# Reading the interface between a nanobody and a PilT domain protein

## The starting design

The starting design is a 113-residue nanobody that lies across helices and neighboring loops of its target, a PilT protein domain protein from Methanomicrobiales. Everything said here about structure and binding comes from computed predictions, not measurements.

Target sequence: MFNTSIITNIEFLGWSGHTETGYRKAVEFMSYSRIFSLNKEISEITIDLRRKYKIKLPDAVIAATAINYDLNLITRNEGDFNNIHGLEIYNPFI

Starting nanobody: DVQLQASGGGSVQAGGSLRLSCVASQNISSIPNLGWYRQVPGSQRERVALIFNDLTFYAGSVEGRFTISRDNAKNSIYLQMNNLKPEDSAVYYCRAKDRRSYWGQGTQVTVSS

Computed backbone of the complex, before any changes:
Amino acid sequence: MFNTSIITNIEFLGWSGHTETGYRKAVEFMSYSRIFSLNKEISEITIDLRRKYKIKLPDAVIAATAINYDLNLITRNEGDFNNIHGLEIYNPFI
Amino acid sequence: DVQLQASGGGSVQAGGSLRLSCVASQNISSIPNLGWYRQVPGSQRERVALIFNDLTFYAGSVEGRFTISRDNAKNSIYLQMNNLKPEDSAVYYCRAKDRRSYWGQGTQVTVSS
């Protein structure tokens, strides 16, 4: 089981390139994760991140979710998050 | 590396107050993510309070009773705990998080009925 934001879930399952079989497998894969929805606290942190950093809304929600629940952010795209202090980033591919 | 020294724990009757202090070895003014955590033996460490930049957040079980604050001039993080209950008994740890987490050694809080 792993932790994900609602944004990650939406982006992964909503990818238009899935075949029907691929979509069903993706849904099954996500059923093994804990998905954190938006709430007031995540919204407040997201707003703060957007005001203080040049970060796009989806990434700001992902970062805010990690901050709010004290999670390490796993990403291949460290550059998208490197300027956010107070967030621990782990890239398992380096 | 940031070293954190926690203090202020002790024994208190239910309804009492304690103030925990956490002093950092170096300047924490640029560290936006500060917190207090607690752990009861046999359980995982849980966060009770968070500062992120100018925002503060609390666990539901302590909201309205606990206040987290920082004093950058003293390189310190505080937790004011009011109206303490026996279920607040735990070891309390402060944490500062920049690119990685730095933890205090813990201070015991014991609240008796």

Numbering runs sequentially along each chain, without an antibody numbering scheme.

The binder's CDR2 covers the helical part of the site: F52, L55 and F57 rest on a patch around target I45, and N53 hydrogen-bonds to target D48. CDR1 and CDR3 meet the target loop from N82 to E88, often through its backbone. Binder R95 and K97 form salt bridges with target D70. From the framework, Y37 also bonds to target D70, and R47 to the backbone of target I67 and N68.

Each variant carries one swap in the binder and is compared with the reference, the best design so far.

## R99F

R99F, in CDR3, is strongly disfavored by the calculation. The arginine hydrogen-bonds to the backbone of target N82 and I84, whereas the phenylalanine variant has no reliable placement on the target. An aromatic ring cannot donate hydrogen bonds to backbone carbonyls, which may explain the loss. The starting design remains the reference.

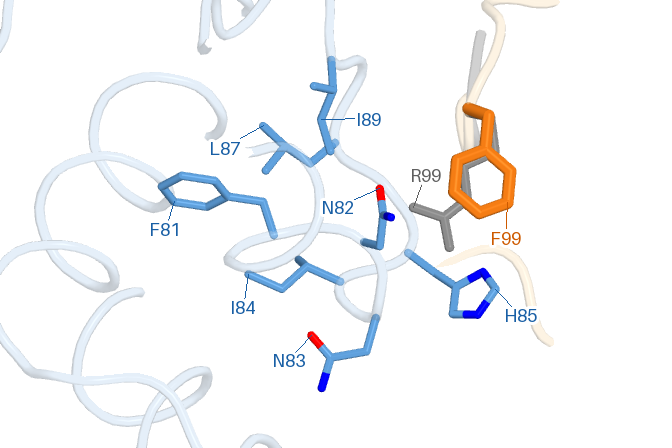
R99F overlaid on the reference pose near target N82, I84 and H85, with the old side chain gray, the new one orange and target residues blue. Each close-up shows one of several predicted models, with close polar atoms joined by dashes; only those that persist from model to model count as bonds in the text.

## K97I

With K97I, in CDR3, predicted binding is stronger. The lysine pairs with target D70 and lies against target E88; isoleucine instead packs on target G86 and L87. Binder R95 gains a salt bridge to target E88, and binder D98 and R99 settle against target H85. Binder F57 loses touch with target E44, and R99 with the backbone of target I84.

A salt bridge can evidently be expendable, perhaps because a compact hydrophobic side chain fits this loop better while R95 still serves target D70. K97I is carried forward.

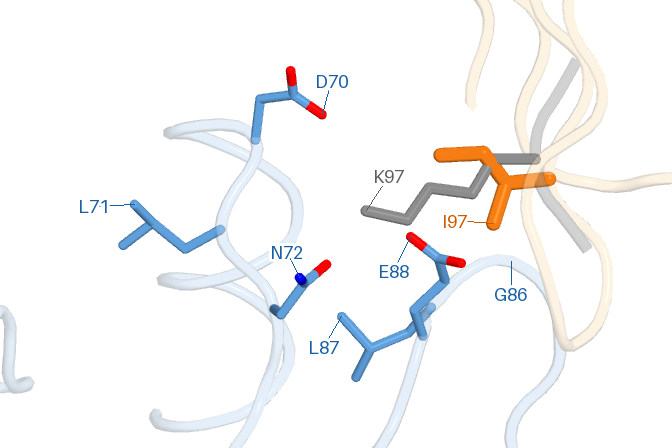
K97I beside target D70, G86, L87 and E88.

## R99G

The predicted effect of R99G is strongly negative. In the reference, the arginine bonds to the backbone of target N82 and both bonds to and packs against target H85. Glycine has no side chain to offer, and no dependable complex emerges. Since a bulky ring and the smallest residue both fare badly, the arginine's own interactions probably matter. R99 stays.

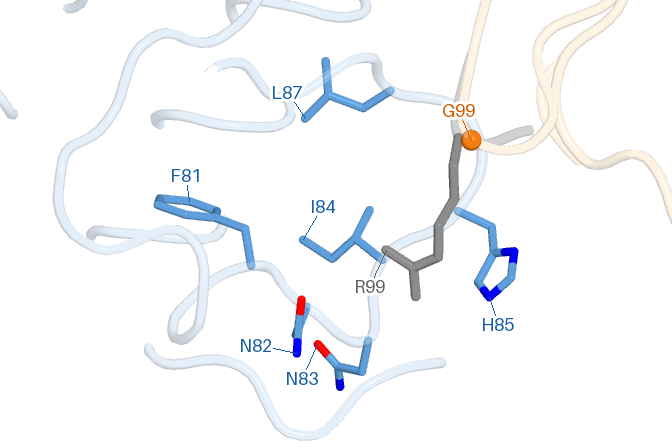
R99G overlaid on the reference pose near target N82, I84 and H85.

## N53M

N53M, in CDR2, is predicted to be very harmful. The asparagine hydrogen-bonds to target D48 and rests against target K52; with methionine, the binder's position becomes uncertain. A longer, nonpolar side chain cannot replace the amide's bond and is plausibly a poor neighbor for these charged residues. The swap is dropped.

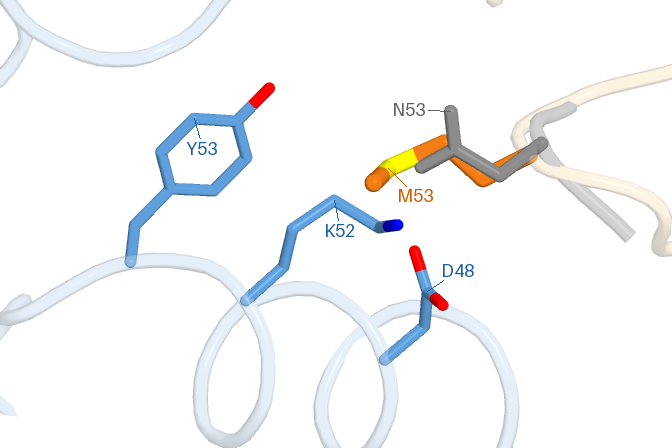
N53M overlaid on the reference pose near target D48, K52 and Y53.

## L55Y

Predicted binding is weaker with L55Y, also in CDR2. Leucine packs on target E44 and I45, while tyrosine touches target E44 and D48 and leaves I45. Binder N53 also loses its packing on target K52, and binder R99 its packing on target H85. The larger ring may fit this helical surface less well, so leucine is kept.

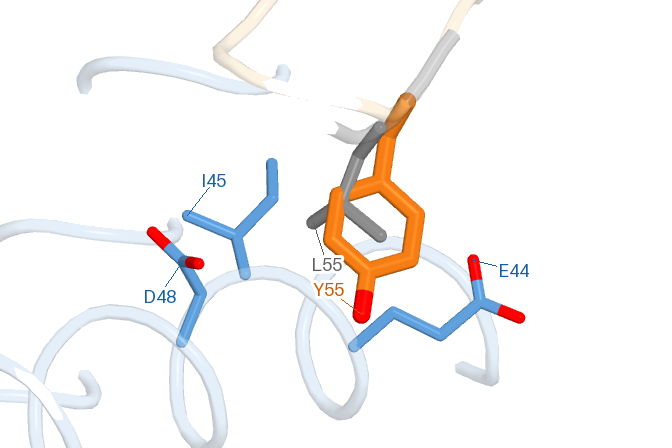
L55Y beside target E44, I45 and D48.

## P32H

The calculation heavily disfavors P32H, in CDR1. Proline sits against target H85 and G86, but the histidine variant cannot be placed with confidence. Its rigid aromatic ring may be hard to accommodate so near the target loop, though there are no new contacts to confirm this. The reference is unchanged.

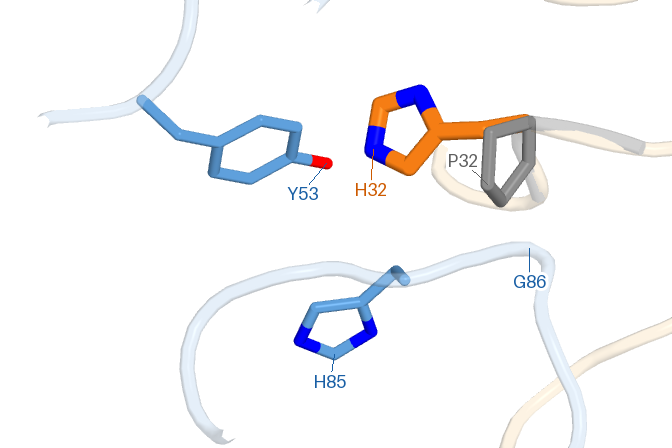
P32H overlaid on the reference pose near target Y53, H85 and G86.

## I97P

For I97P, predicted binding is much weaker. Isoleucine lies on target G86 and L87, and proline leaves the complex poorly defined. Both lysine and isoleucine support a bound pose here, so the likely problem is proline's restricted backbone, right beside binder D98 and its backbone bonds to the target. I97 is retained.

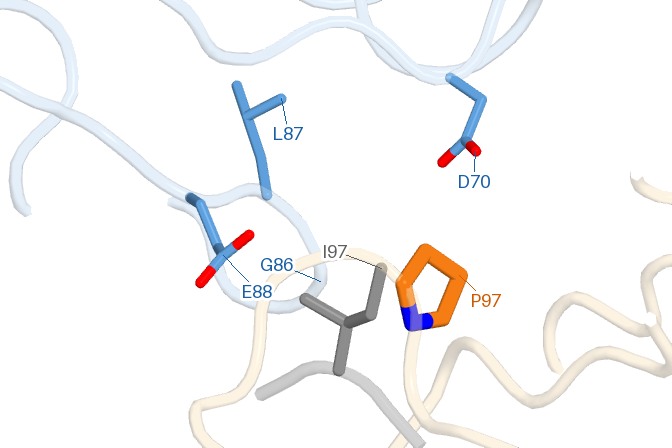
I97P overlaid on the reference pose near target G86, L87 and E88.

## F52L

F52L, in CDR2, has a large negative predicted effect. The phenylalanine packs on target I45, L49, I67 and G86, linking the helical patch to the loop. With leucine, no convincing binding arrangement is found. Hydrophobicity alone seems insufficient: the breadth of the ring is probably needed to cover this surface. F52 stays.

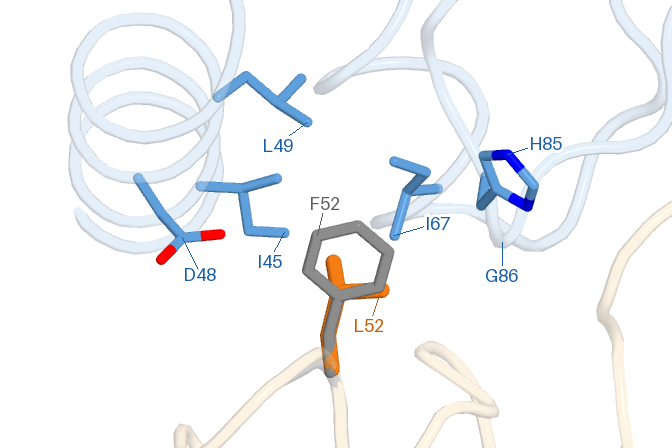
F52L overlaid on the reference pose near target I45, L49, I67 and G86.

## S101K

S101K, in CDR3, is favored by the calculation. Serine bonds to target E88 through both side chain and backbone. Lysine keeps the backbone bond and reaches target D70, forming a salt bridge and a hydrogen bond to its backbone. A long, positive side chain plausibly suits this acidic corner.

The surrounding contacts shift too. Binder R47 gains a salt bridge with target E41 and a bond to target N68 but releases the backbone of target I67, and binder F57 returns to target E44. Binder Y37 loses its bond to target D70, and R95 its bridge to target E88. The reference now carries K97I and S101K.

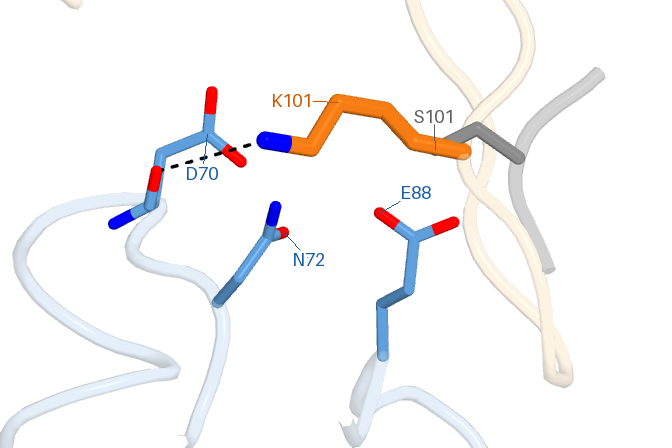
S101K beside target D70, N72 and E88.

## R99G alongside K101

In this new background, R99G is again predicted to be very harmful. The arginine's bonds to target H85 and the backbone of target N82 have no replacement, and the binder has no trustworthy pose. The added lysine apparently cannot compensate, so R99 is kept.

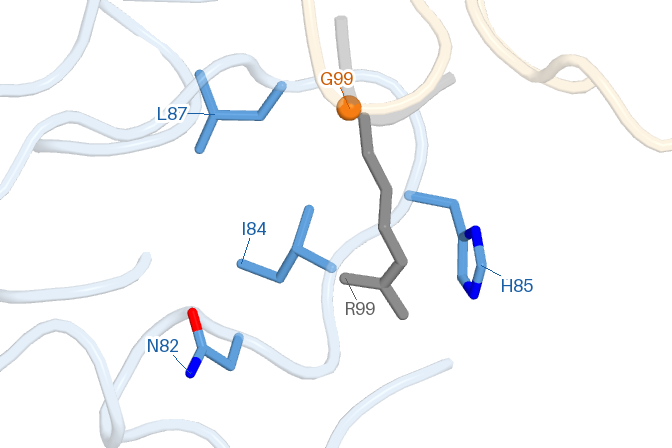
R99G overlaid on the reference pose near target N82, I84, H85 and L87.

## L55I

The calculation disfavors L55I. Like leucine, isoleucine packs on target E44 and I45, and it also touches target D48. Binder Y37 regains its bond to target D70, but binder R47 loses a bond to target N68, F52 its contact with target G86, and K101 its bond to the backbone of target D70.

The local contacts do not explain the decline. Since tyrosine also does worse, leucine's particular shape may best seat the rest of the binder. It stays in the reference.

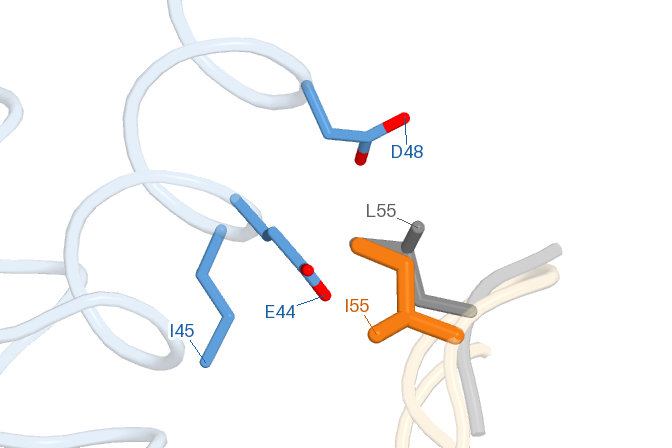
L55I beside target E44, I45 and D48.

## N33T

N33T, in CDR1, makes predicted binding weaker. Asparagine and threonine both pack on target G86 and bond to its backbone, so the direct contacts give no explanation. Farther away, binder F52 leaves target G86, R95 stops packing on target D70, and K101 trades its backbone bond to target E88 for packing, while Y37 gains a bond to target D70. The branched threonine may shift the binder a little. N33 is retained.

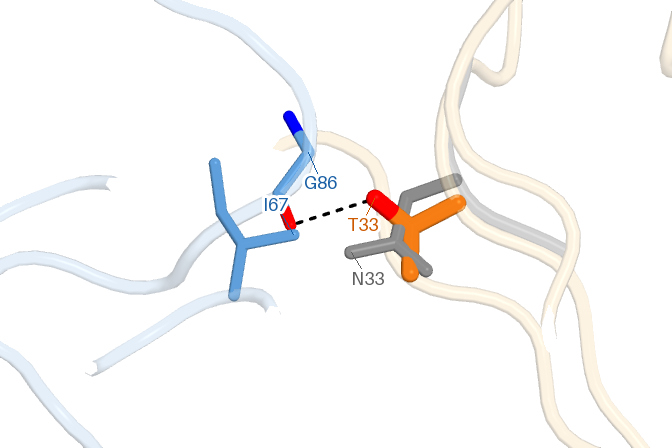
N33T beside target I67 and G86.

## R99S

Predicted binding is far weaker with R99S. Arginine reaches target H85 and the backbone of target N82, whereas the serine variant yields no credible complex. Serine can hydrogen-bond, but it is short and uncharged. Together with phenylalanine and glycine, it suggests that this position needs a long donor, possibly a positive one. The reference keeps R99.

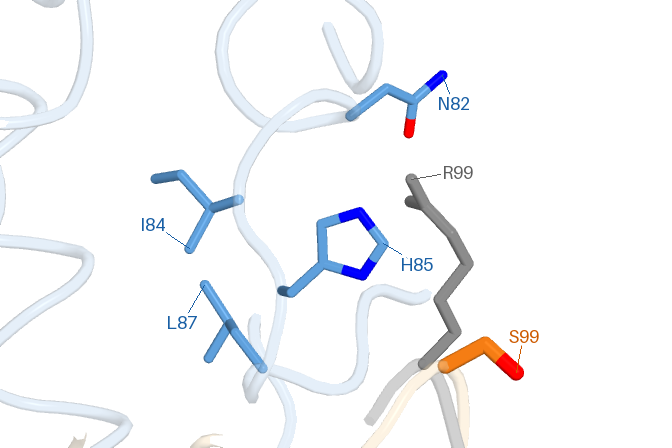
R99S overlaid on the reference pose near target N82, I84, H85 and L87.

## D98P

D98P, in CDR3, is strongly disfavored by the calculation. Aspartate hydrogen-bonds to target H85, and its backbone pairs with that of target G86 and L87. Proline keeps only the pairing with G86, although binder Y37 gains a bond to target D70. Proline has neither a backbone NH nor a polar side chain, and either absence could contribute. The swap is not kept.

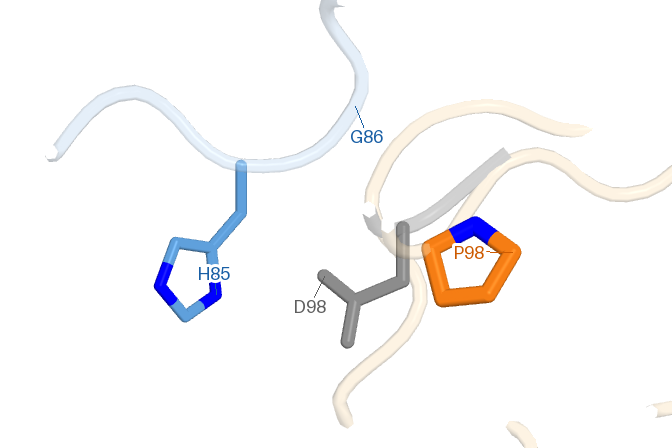
D98P beside target H85 and G86.

## K101E

The predicted effect of K101E is sharply negative. Lysine forms a salt bridge with target D70, bonds to its backbone and uses its own backbone to bond to target E88. With glutamate, the binder cannot be reliably positioned. Repulsion from these acidic residues is the likely cause, and it fits the predicted order of lysine, then serine, then glutamate. K101 stays.

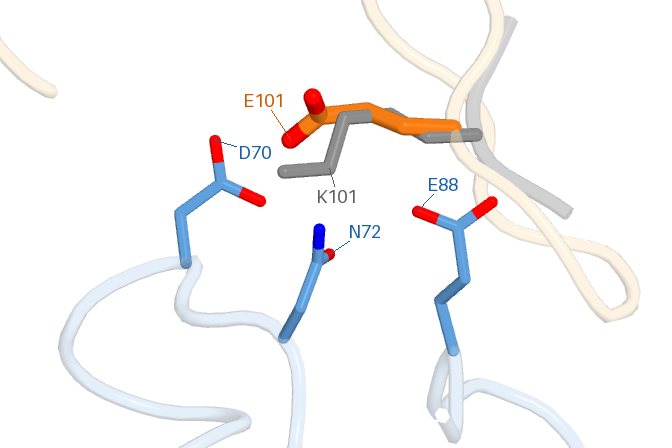
K101E overlaid on the reference pose near target D70, N72 and E88.

## Y58R

Y58R, in CDR2, is predicted to be harmless, leaving binding about the same. Tyrosine only grazes target E41, and so does arginine. The opposite charge probably adds little because the side chain sits at the fringe of the interface. The reference keeps Y58.

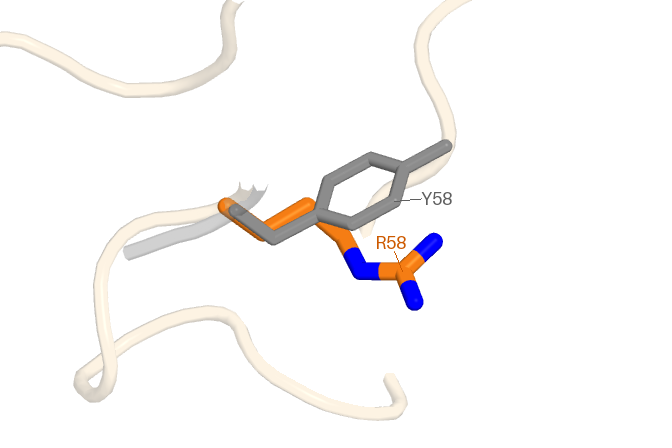
Y58R, with no target residue close enough to be drawn.

## P32Q

P32Q, in CDR1, is predicted to be helpful. Proline simply packs on target H85 and G86. Glutamine hydrogen-bonds to target Y53 and the backbone of target N83, H85 and G86, and packs on target I84 and H85. Its flexible chain and terminal amide may reach polar groups that proline and the stiffer histidine cannot satisfy.

Binder N53 gains a bond to target Y53, and binder D54 a salt bridge with target K52. Binder Y37 exchanges packing on target D70 for a hydrogen bond, while R47 gives up its bridge to target E41 and a bond to target N68. This variant becomes the reference.

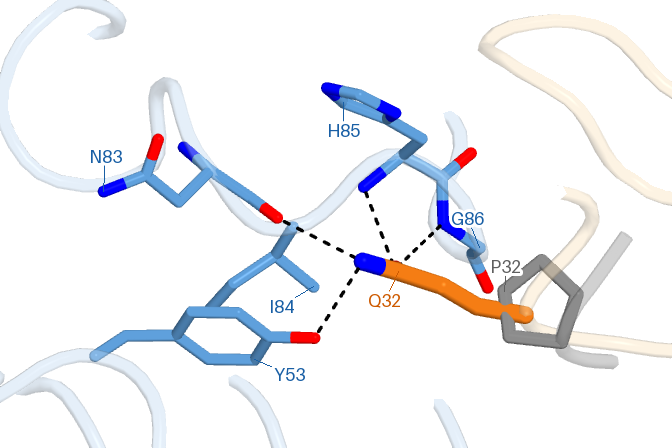
P32Q beside target Y53, N83, I84, H85 and G86.

## The final design

The best design overall combines P32Q, K97I and S101K. Its predicted binding is much stronger than that of the starting design, and its interface is modelled with confidence.

Final nanobody: DVQLQASGGGSVQAGGSLRLSCVASQNISSIQNLGWYRQVPGSQRERVALIFNDLTFYAGSVEGRFTISRDNAKNSIYLQMNNLKPEDSAVYYCRAIDRRKYWGQGTQVTVSS

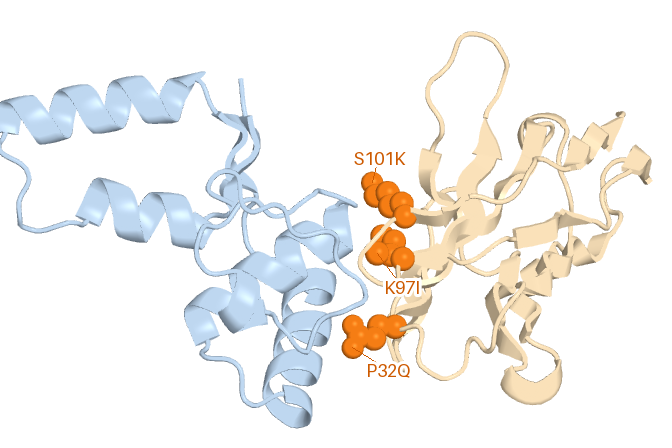
The whole final complex, with the target pale blue, the binder pale orange and side chains that differ from the start as orange spheres.

## What this target wants from a binder

On the helical patch of target I45, L49 and I67, the predictions favor a broad aromatic ring at binder position 52, supported by L55 and F57. Leucine suits position 55 better than isoleucine or tyrosine. Next to target D48, position 53 prefers a short, polar amide to methionine.

Along the target loop from N82 to L87, they favor hydrogen-bonding partners with the reach to meet its backbone: glutamine at binder position 32, asparagine at 33 and arginine at 99. Isoleucine at 97 adds hydrophobic packing, and aspartate at 98 is much preferred to proline.

At target D70 and E88, they favor positive charge, supplied by binder R95 and K101. Placement matters, since lysine helps at 101 but is outdone by isoleucine at 97, and arginine at the peripheral position 58 adds nothing evident.

The swaps to avoid most, by these predictions, are those that remove binder R99, shrink F52, reverse the charge at 101, or put proline at 97 or 98, histidine at 32 or methionine at 53.